# Shaping a minibinder against endoribonuclease YbeY

A phenylalanine presents its aromatic ring from one strand of this target, endoribonuclease YbeY from Caldisericota. The site around it takes in other strands, loops and helical surface, mixing hydrophobic side chains with glutamates and lysines. The binder is a 72-residue miniprotein. Nothing here was tested at the bench: structures and effects on binding all come from a model.

Target sequence: MEKKIKVSIVNETKRYTIVKKNLEGFIEGLTKFLKINKNVELSIAFIGTKTITKINKKFRNVDKATDVISFNLSKNKSPPDSIEGEIIICPLIAEKEAKKNLNNFPDYIEFLIIHGFLHILGYNHDIEKDRAKMESLEEKTFKSLKVKSFITKEVLK

Starting binder: MTEIIRLTGEELRKRKRVAERVLEQAEENPGDPQYADGSAALIYHKAILAAAEENPDLPDDDVVEVEIKFPR

Backbone model:
């Protein structure tokens, strides 16, 4: 019985190009590495700084931009029949964070997606005080999934 | 404050589906601060849903500007 993986990708930015096929392949690899046996429906949106700041401000009462926000949209069942979620990324902020930490920008975006997906799976909710375990899994997953980059910054000609 | 995002018809339909599920989750989890009434996340997704309802037959390659009016 084959699980079904649906990935919906929307790029609201002008400065970044998303190679959707490569991102879809990354998500497929991610679900295989994590041994996900359920159907997966994931929405990934790349948005601008002003939009993500407004979203984060109301939710966290913090007037600051952030590079990633995720929503767990799975049905309220225990256990749920399928995994559903949304990951919203601001590539401009992510690029600035990657430079600050001397990280490769595409690799950092991959990390953000892994982090958001683990949050959707409920890792933070179930192991609130075991952050080190989640971080170890994120790092192991990232190292395992070295695939073709799916994001580039547009260069003005 | 008003933000404008640009979506093709294909993107609008994809975002509509997600917006519907975000609103469903908000109804199912009324105490969750992520879905608090008047939250910017709900406003963002409601604006997308409204644009999709106003443009049900937008061709895949045509573009619509979605206006999002965040409260002050």
């Amino acid at each position: 019985m084959e699980k079904k993986i649906k990935v919906s990708i929307v790029n609201e930015t002008k400065r970044y190009t998303i190679v959707k096929k490569n991102l879809e392949g990354f998500i497929e690899g991610l679900t295989k590495f994590l041994k996900i046996n359920k159907n997966v429906e994931l929405s990934i949106a790349f948005i601008g700084t002003k939009t993500i700041t407004k979203i984060n401000k109301k939710f966290r009462n913090v007037d600051k931009a952030t590079d990633v926000i995720s929503f767990n949209l799975s049905k309220n069942k225990s256990p749920p029949d399928s995994i559903e979620g949304e990951i919203i990324i601001c590539p401009l902020i992510a690029e600035k964070e990657a430079k600050k930490n001397l990280n490769n920008f595409p690799d950092y975006i991959e990390f953000l997606i892994i982090h958001g997906f683990l949050h959707i799976l409920g890792y933070n909710h179930d192991i609130e005080k075991d952050r080190a375990k989640m971080e170890s899994l994120e790092e192991k997953t990232f190292k395992s999934l070295k695939v073709k980059s799916f994001i580039t910054k547009e260069v003005l000609k | 404050m008003t933000e404008i995002i640009r979506l093709t018809g294909e993107e609008l339909r994809k975002r509509k589906r997600v917006a519907e599920r975000v609103l469903e989750q908000a109804e199912e989890n009324p105490g969750d601060p992520q879905y608090a009434d008047g939250s910017a996340a709900l406003i963002y997704h409601k604006a997308i849903l409204a644009a999709a309802e106003e443009n049900p037959d937008l061709p895949d390659d045509d573009v619509v500007e979605v206006e999002i009016k965040f409260p002050r």

That phenylalanine is the target's Phe71. Each variant below mutates the binder and is compared with the running best, which at first is the starting design.

## 1. What happens when Ala40, in the binder's second helix, becomes Gly?

Computed binding goes up sharply. Alanine rests against the target's Lys54, Ile55 and Lys58. Glycine gives up that packing but forms a backbone-to-backbone hydrogen bond with the target's Lys57, and binder Ala41 gains a similar bond to Ile55. Removing the methyl group probably lets the main chains draw close enough to pair. This variant becomes the running best.

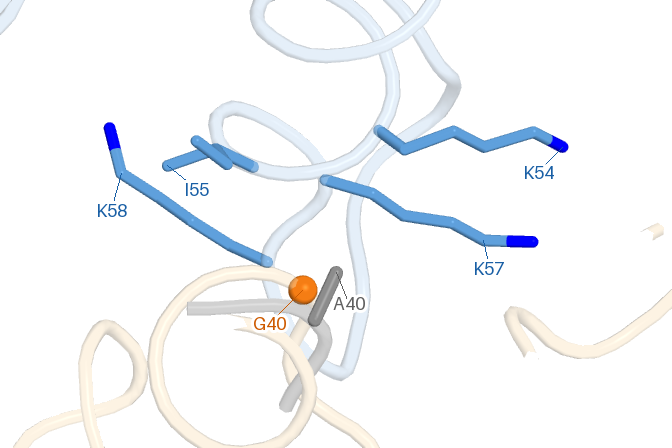
Ala40 to Gly beside the target's Lys54, Ile55, Lys57 and Lys58, with the old side chain gray, the new one orange and target residues blue. These views use one predicted model apiece and draw its polar contacts as dashes; a bond that most other predictions lack is treated as absent in the text.

## 2. How does the binder fare with Arg21 to Trp and Ala41 to Tyr?

It is a far poorer predicted binder. Arg21, in the first helix, had paired with the target's Glu84 and bonded to the backbone of Leu73, while Ala41, in the second, lay against Phe71. The model cannot place the variant reliably. Either large ring might crowd the interface, but their effects cannot be separated. Neither is kept.

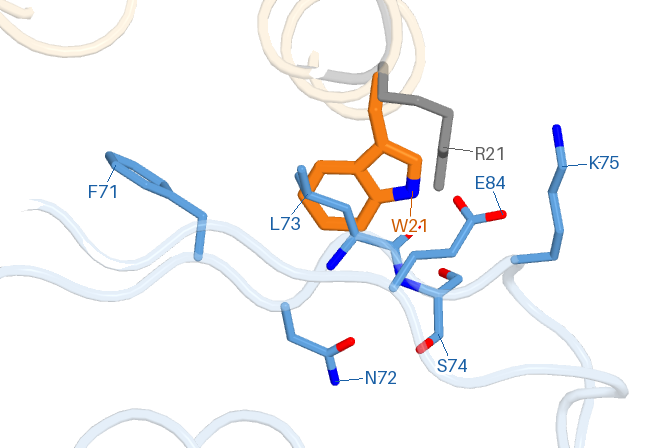
Arg21 to Trp, laid onto the earlier design's pose, near the target's Phe71, Leu73, Lys75 and Glu84.

## 3. What does Ala50 to Gln do in the second helix?

The prediction hardly moves. Neither side chain keeps a steady contact with the target, so the added amide presumably has no partner to find. The running best keeps alanine.

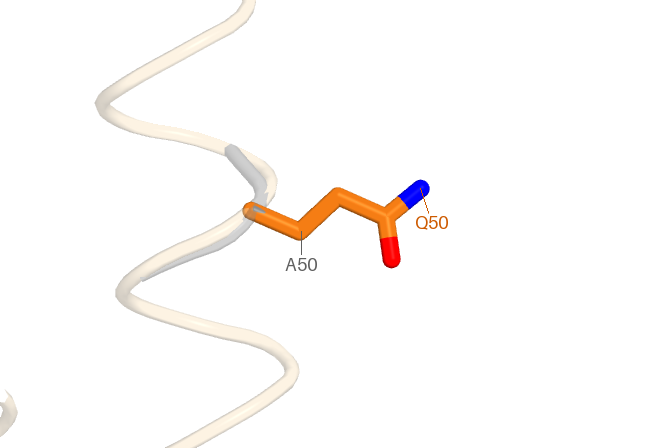
Ala50 to Gln, with no target residue near enough to be drawn.

## 4. What follows from Arg15 to Lys in the first helix?

Computed binding stays about level. Arginine lies against the target's Val10, hydrogen-bonds to Ser43 and forms a salt bridge with Glu86. Lysine keeps the Val10 packing but drops the polar links and pairs with Glu12 instead. One acidic partner seems to stand in for another, and Arg15 stays.

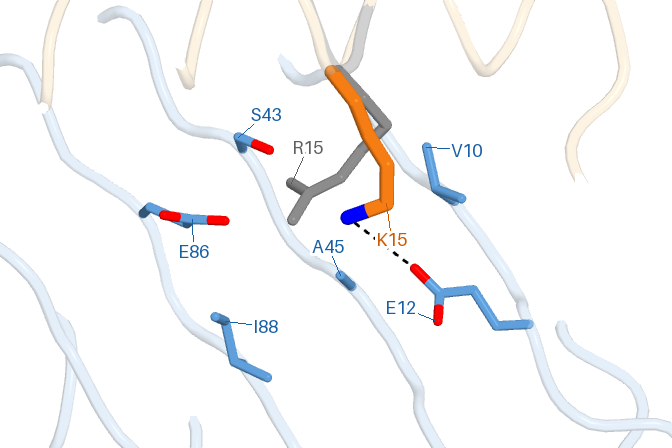
Arg15 to Lys among the target's Val10, Glu12, Ser43 and Glu86.

## 5. How does Tyr44 to Asn, in the second helix, turn out?

The predicted effect is strongly negative. Tyrosine packs against Thr51 and Ile55 on a target helix and hydrogen-bonds to Glu12 in a target loop. With asparagine, no dependable bound arrangement emerges. It is polar, but probably too short to span those partners. Tyrosine is retained.

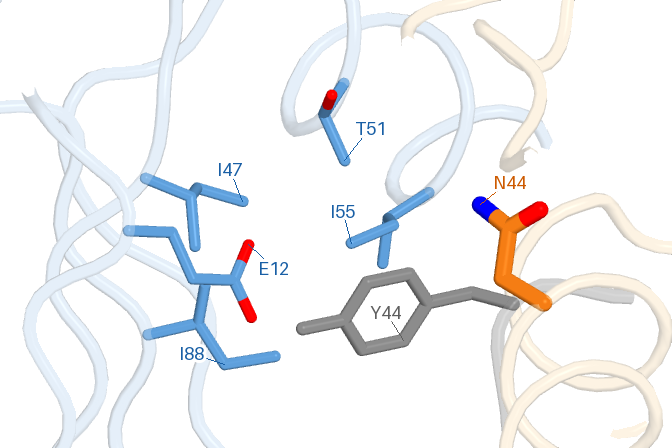
Tyr44 to Asn, laid onto the earlier design's pose, near the target's Glu12, Thr51 and Ile55.

## 6. What about Tyr44 to Pro?

This variant falls far behind in the prediction, and its placement is also uncertain. Proline has neither the aromatic ring that meets the target's Thr51 and Ile55 nor a hydroxyl for Glu12. Lacking a backbone NH, it may disturb the binder's helix as well. The running best is unchanged.

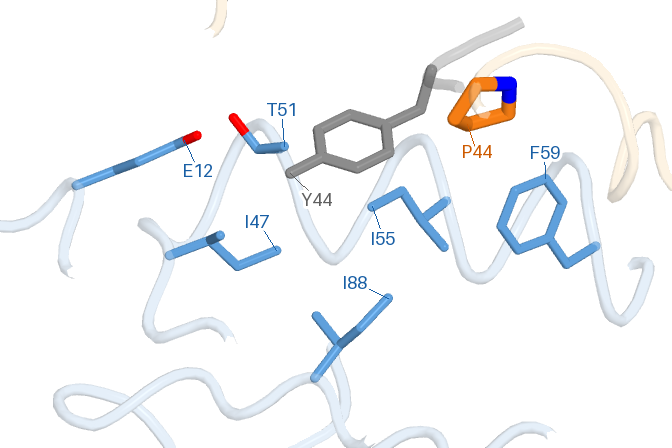
Tyr44 to Pro near the target's Glu12, Ile47, Thr51 and Ile55.

## 7. What comes of Asn29 to Thr, in a binder loop?

Predicted binding is essentially the same. Both residues only graze the target's Asn76, which suggests little is at stake here. Binder Gln25 loses a hydrogen bond to the backbone of the target's Asn72, with no evident cost. The mutation is not carried forward.

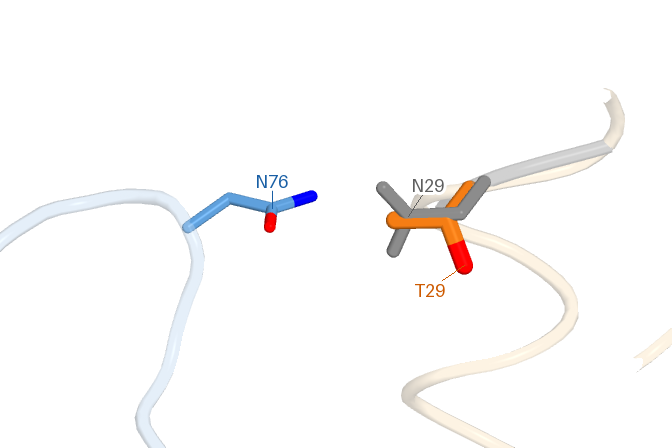
Asn29 to Thr beside the target's Asn76.

## 8. Where do Met1 to Val and Arg21 to Gln leave the design?

The pair comes out ahead in the prediction. On the binder's first strand, valine packs against the target's Lys54, which methionine only brushed. Gln21 still lies against the target's Leu73 and replaces arginine's salt bridge to Glu84 with a hydrogen bond. It also removes a positive charge from beside Lys75. Binder Gln25 shifts its bonding from the target backbone at Asn72 to Leu73 and Ser74.

Closer packing or reduced repulsion could explain the gain, but neither mutation is tested alone. Both enter the running best.

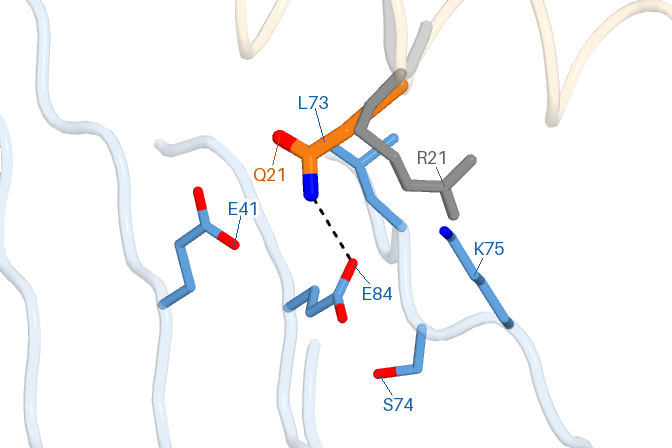
Arg21 to Gln among the target's Glu41, Leu73, Lys75 and Glu84.

## 9. What is the effect of Tyr35 to Phe, in a binder loop?

There is no clear change in computed binding. Either ring packs against the target's Phe71, so the hydroxyl appears to add little. Binder His45 loses touch with Phe71, and the running best keeps Tyr35.

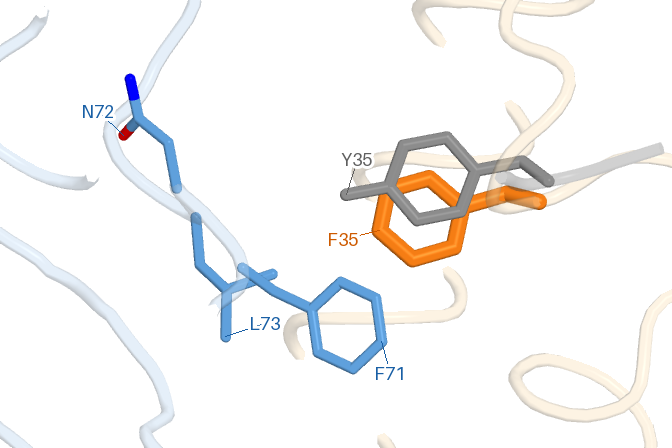
Tyr35 to Phe next to the target's Phe71, Asn72 and Leu73.

## 10. How does the first helix respond to Val22 to Phe?

The variant is a better predicted binder. Valine reaches only the target's Leu73, whereas phenylalanine packs against Phe71 too. Binder Tyr35 and His45 leave Phe71, while Leu7 gains contact with the target's Glu12 and Gln21 bonds to Glu41. The larger ring likely covers this hydrophobic patch more fully. This is the new running best.

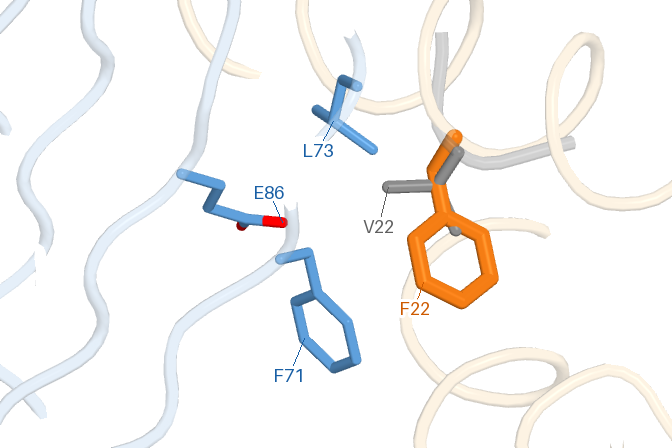
Val22 to Phe beside the target's Phe71, Leu73 and Glu86.

## 11. What results from combining Arg15 to Lys with Tyr44 to Phe?

Computed binding goes down steeply. Lys15 keeps its hold on the target's Val10 and Glu86 but loses the bond to Ser43. Phe44 still meets Ile55, but no longer Thr51 or Glu12. Since Lys15 made little difference in an earlier design, the missing hydroxyl is the likelier cause, though this variant does not isolate it. Both mutations are dropped.

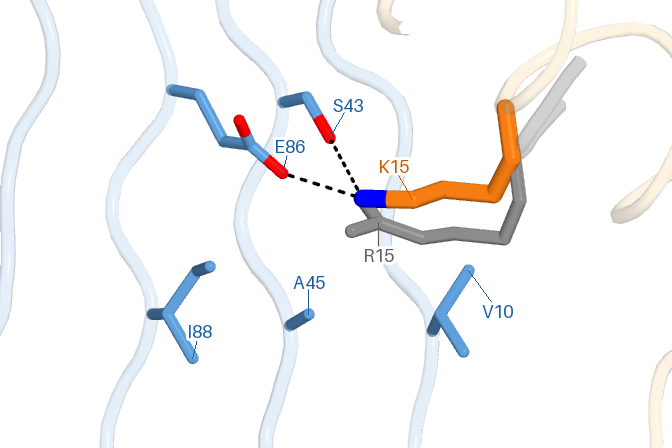
Arg15 to Lys near the target's Val10, Ser43 and Glu86.

## 12. What does Glu11 to Lys bring to the first helix?

The charge reversal is about neutral in the prediction. Both side chains lie against the target's Val10, and lysine adds a hydrogen bond to the backbone of Asn11. Packing lost elsewhere, at the target's Ser8, Glu12 and Phe59, may offset it. Glu11 remains.

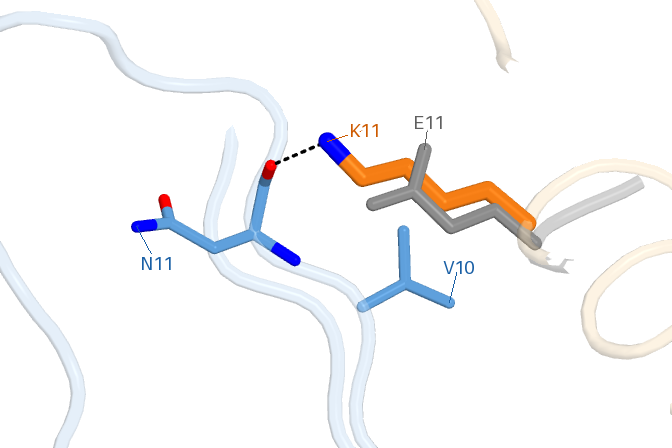
Glu11 to Lys beside the target's Val10 and Asn11.

## 13. And Arg17 to Gln, in the same helix?

The predicted effect is negative. Arginine forms a salt bridge with Glu41 on a target strand, and glutamine replaces it with a neutral hydrogen bond. The partner is the same, so the charge itself seems to matter. Arginine is kept.

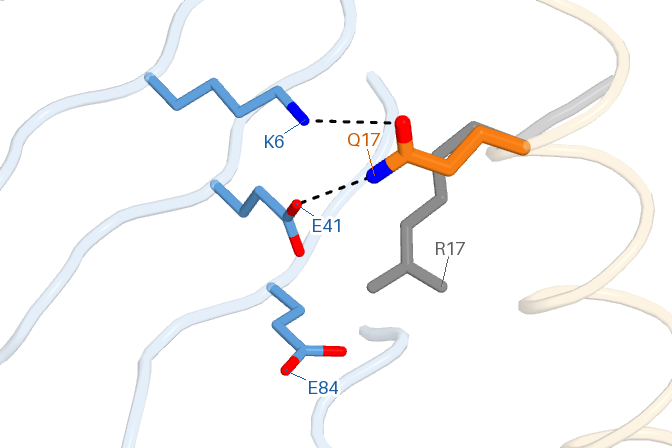
Arg17 to Gln near the target's Lys6, Glu41 and Glu84.

## 14. How do Arg17 to Glu and Phe70 to Tyr play out together?

They put the design far behind in the prediction, with no trustworthy placement on the target. Arg17 had paired with the target's Glu41, and Phe70, on the binder's second strand, had packed against Lys54. An acid facing Glu41 should repel it, which fits the loss seen with glutamine, but Tyr70 may also contribute. The running best stands.

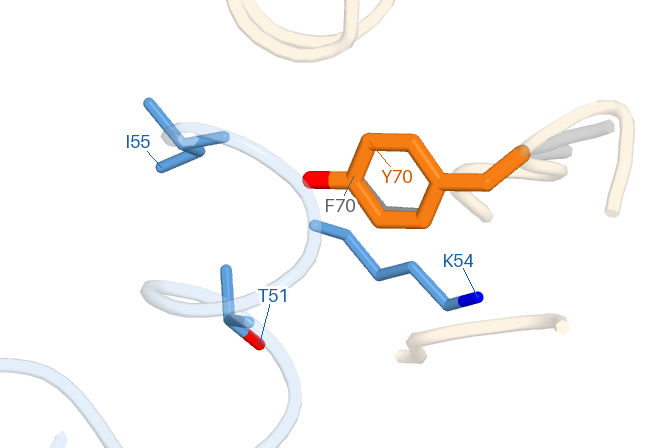
Phe70 to Tyr, laid onto the earlier design's pose, near the target's Thr51, Lys54 and Ile55.

## 15. What happens with Ala41 to Leu and Tyr44 to Phe?

The result is a much poorer predicted binder. Leu41 packs against the target's Ile55 and Phe71, but alanine's backbone bond to Ile55 disappears. Phe44 again touches Ile55 while losing Thr51 and Glu12. Leucine may hold the main chains apart, and phenylalanine lacks the hydroxyl, so either could be responsible. Neither is adopted.

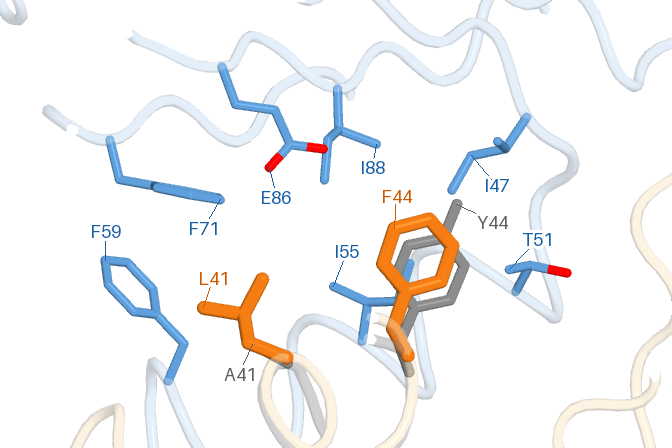
Tyr44 to Phe and Ala41 to Leu among the target's Thr51, Ile55, Phe59 and Phe71.

## 16. What does Tyr44 to Leu do?

Computed binding drops by a wide margin. Leucine keeps the packing against the target's Ile55 but loses Thr51 and the hydrogen bond to Glu12. Binder Arg15 turns to Glu12, leaving the target's Ser43 and Glu86. Taken with the other replacements, this suggests the position needs both tyrosine's ring and its polar tip. Tyr44 stays.

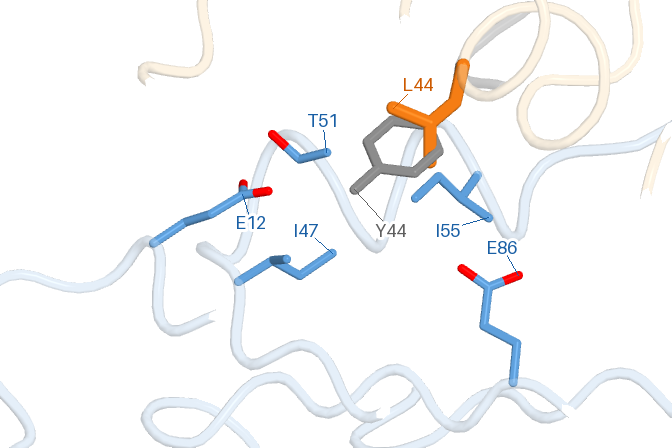
Tyr44 to Leu near the target's Glu12, Thr51, Ile55 and Glu86.

## 17. How does Tyr35 to Phe fare now that Phe22 is present?

The variant draws level with the running best in the prediction. Tyr35 now only skims the target's Asn72, and phenylalanine makes no lasting contact. The position seems to have become peripheral, and the mutation is left out.

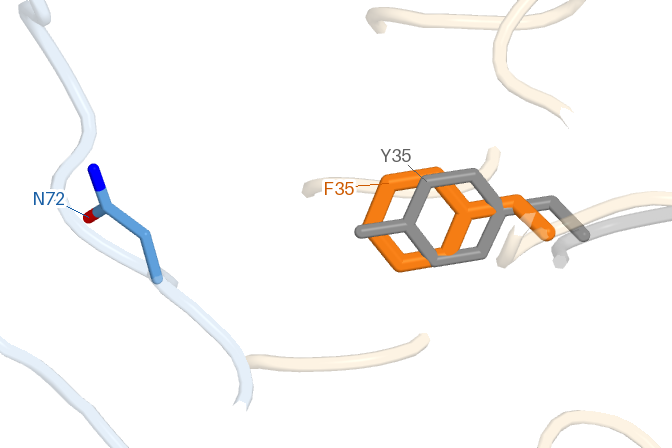
Tyr35 to Phe near the target's Asn72.

## What the target wants from a binder

The best design overall is variant 10, carrying Met1 to Val, Arg21 to Gln, Val22 to Phe and Ala40 to Gly. It is a far better predicted binder than the start, and its interface is modelled with confidence.

Final binder: VTEIIRLTGEELRKRKRVAEQFLEQAEENPGDPQYADGSGALIYHKAILAAAEENPDLPDDDVVEVEIKFPR

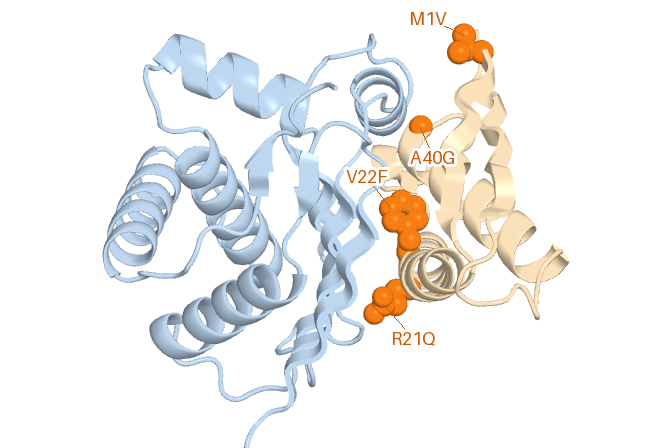
The whole final complex, with the target pale blue, the binder pale orange and side chains that differ from the start as orange spheres.

In the binder's second helix, the predictions favor glycine at position 40, where the backbone bonds to the target's Lys57. Alanine suits position 41, although larger residues there were tried only alongside other mutations. Position 44 calls for tyrosine, lying against the target's Thr51 and Ile55 and bonding to Glu12.

In the first helix, they favor an aromatic ring at position 22 over the target's Phe71 and Leu73, and a positive charge at 17 facing Glu41. Position 15 tolerates arginine or lysine near the target's Glu86 and Glu12. Neutral Gln21, close to the target's Lys75, and Val1, against Lys54, are favored as a pair. The single mutations at binder positions 11, 29, 35 and 50 make little predicted difference.

The predictions argue against replacing Tyr44, removing the positive charge at 17, or adding bulk where the binder's second helix meets the target's backbone.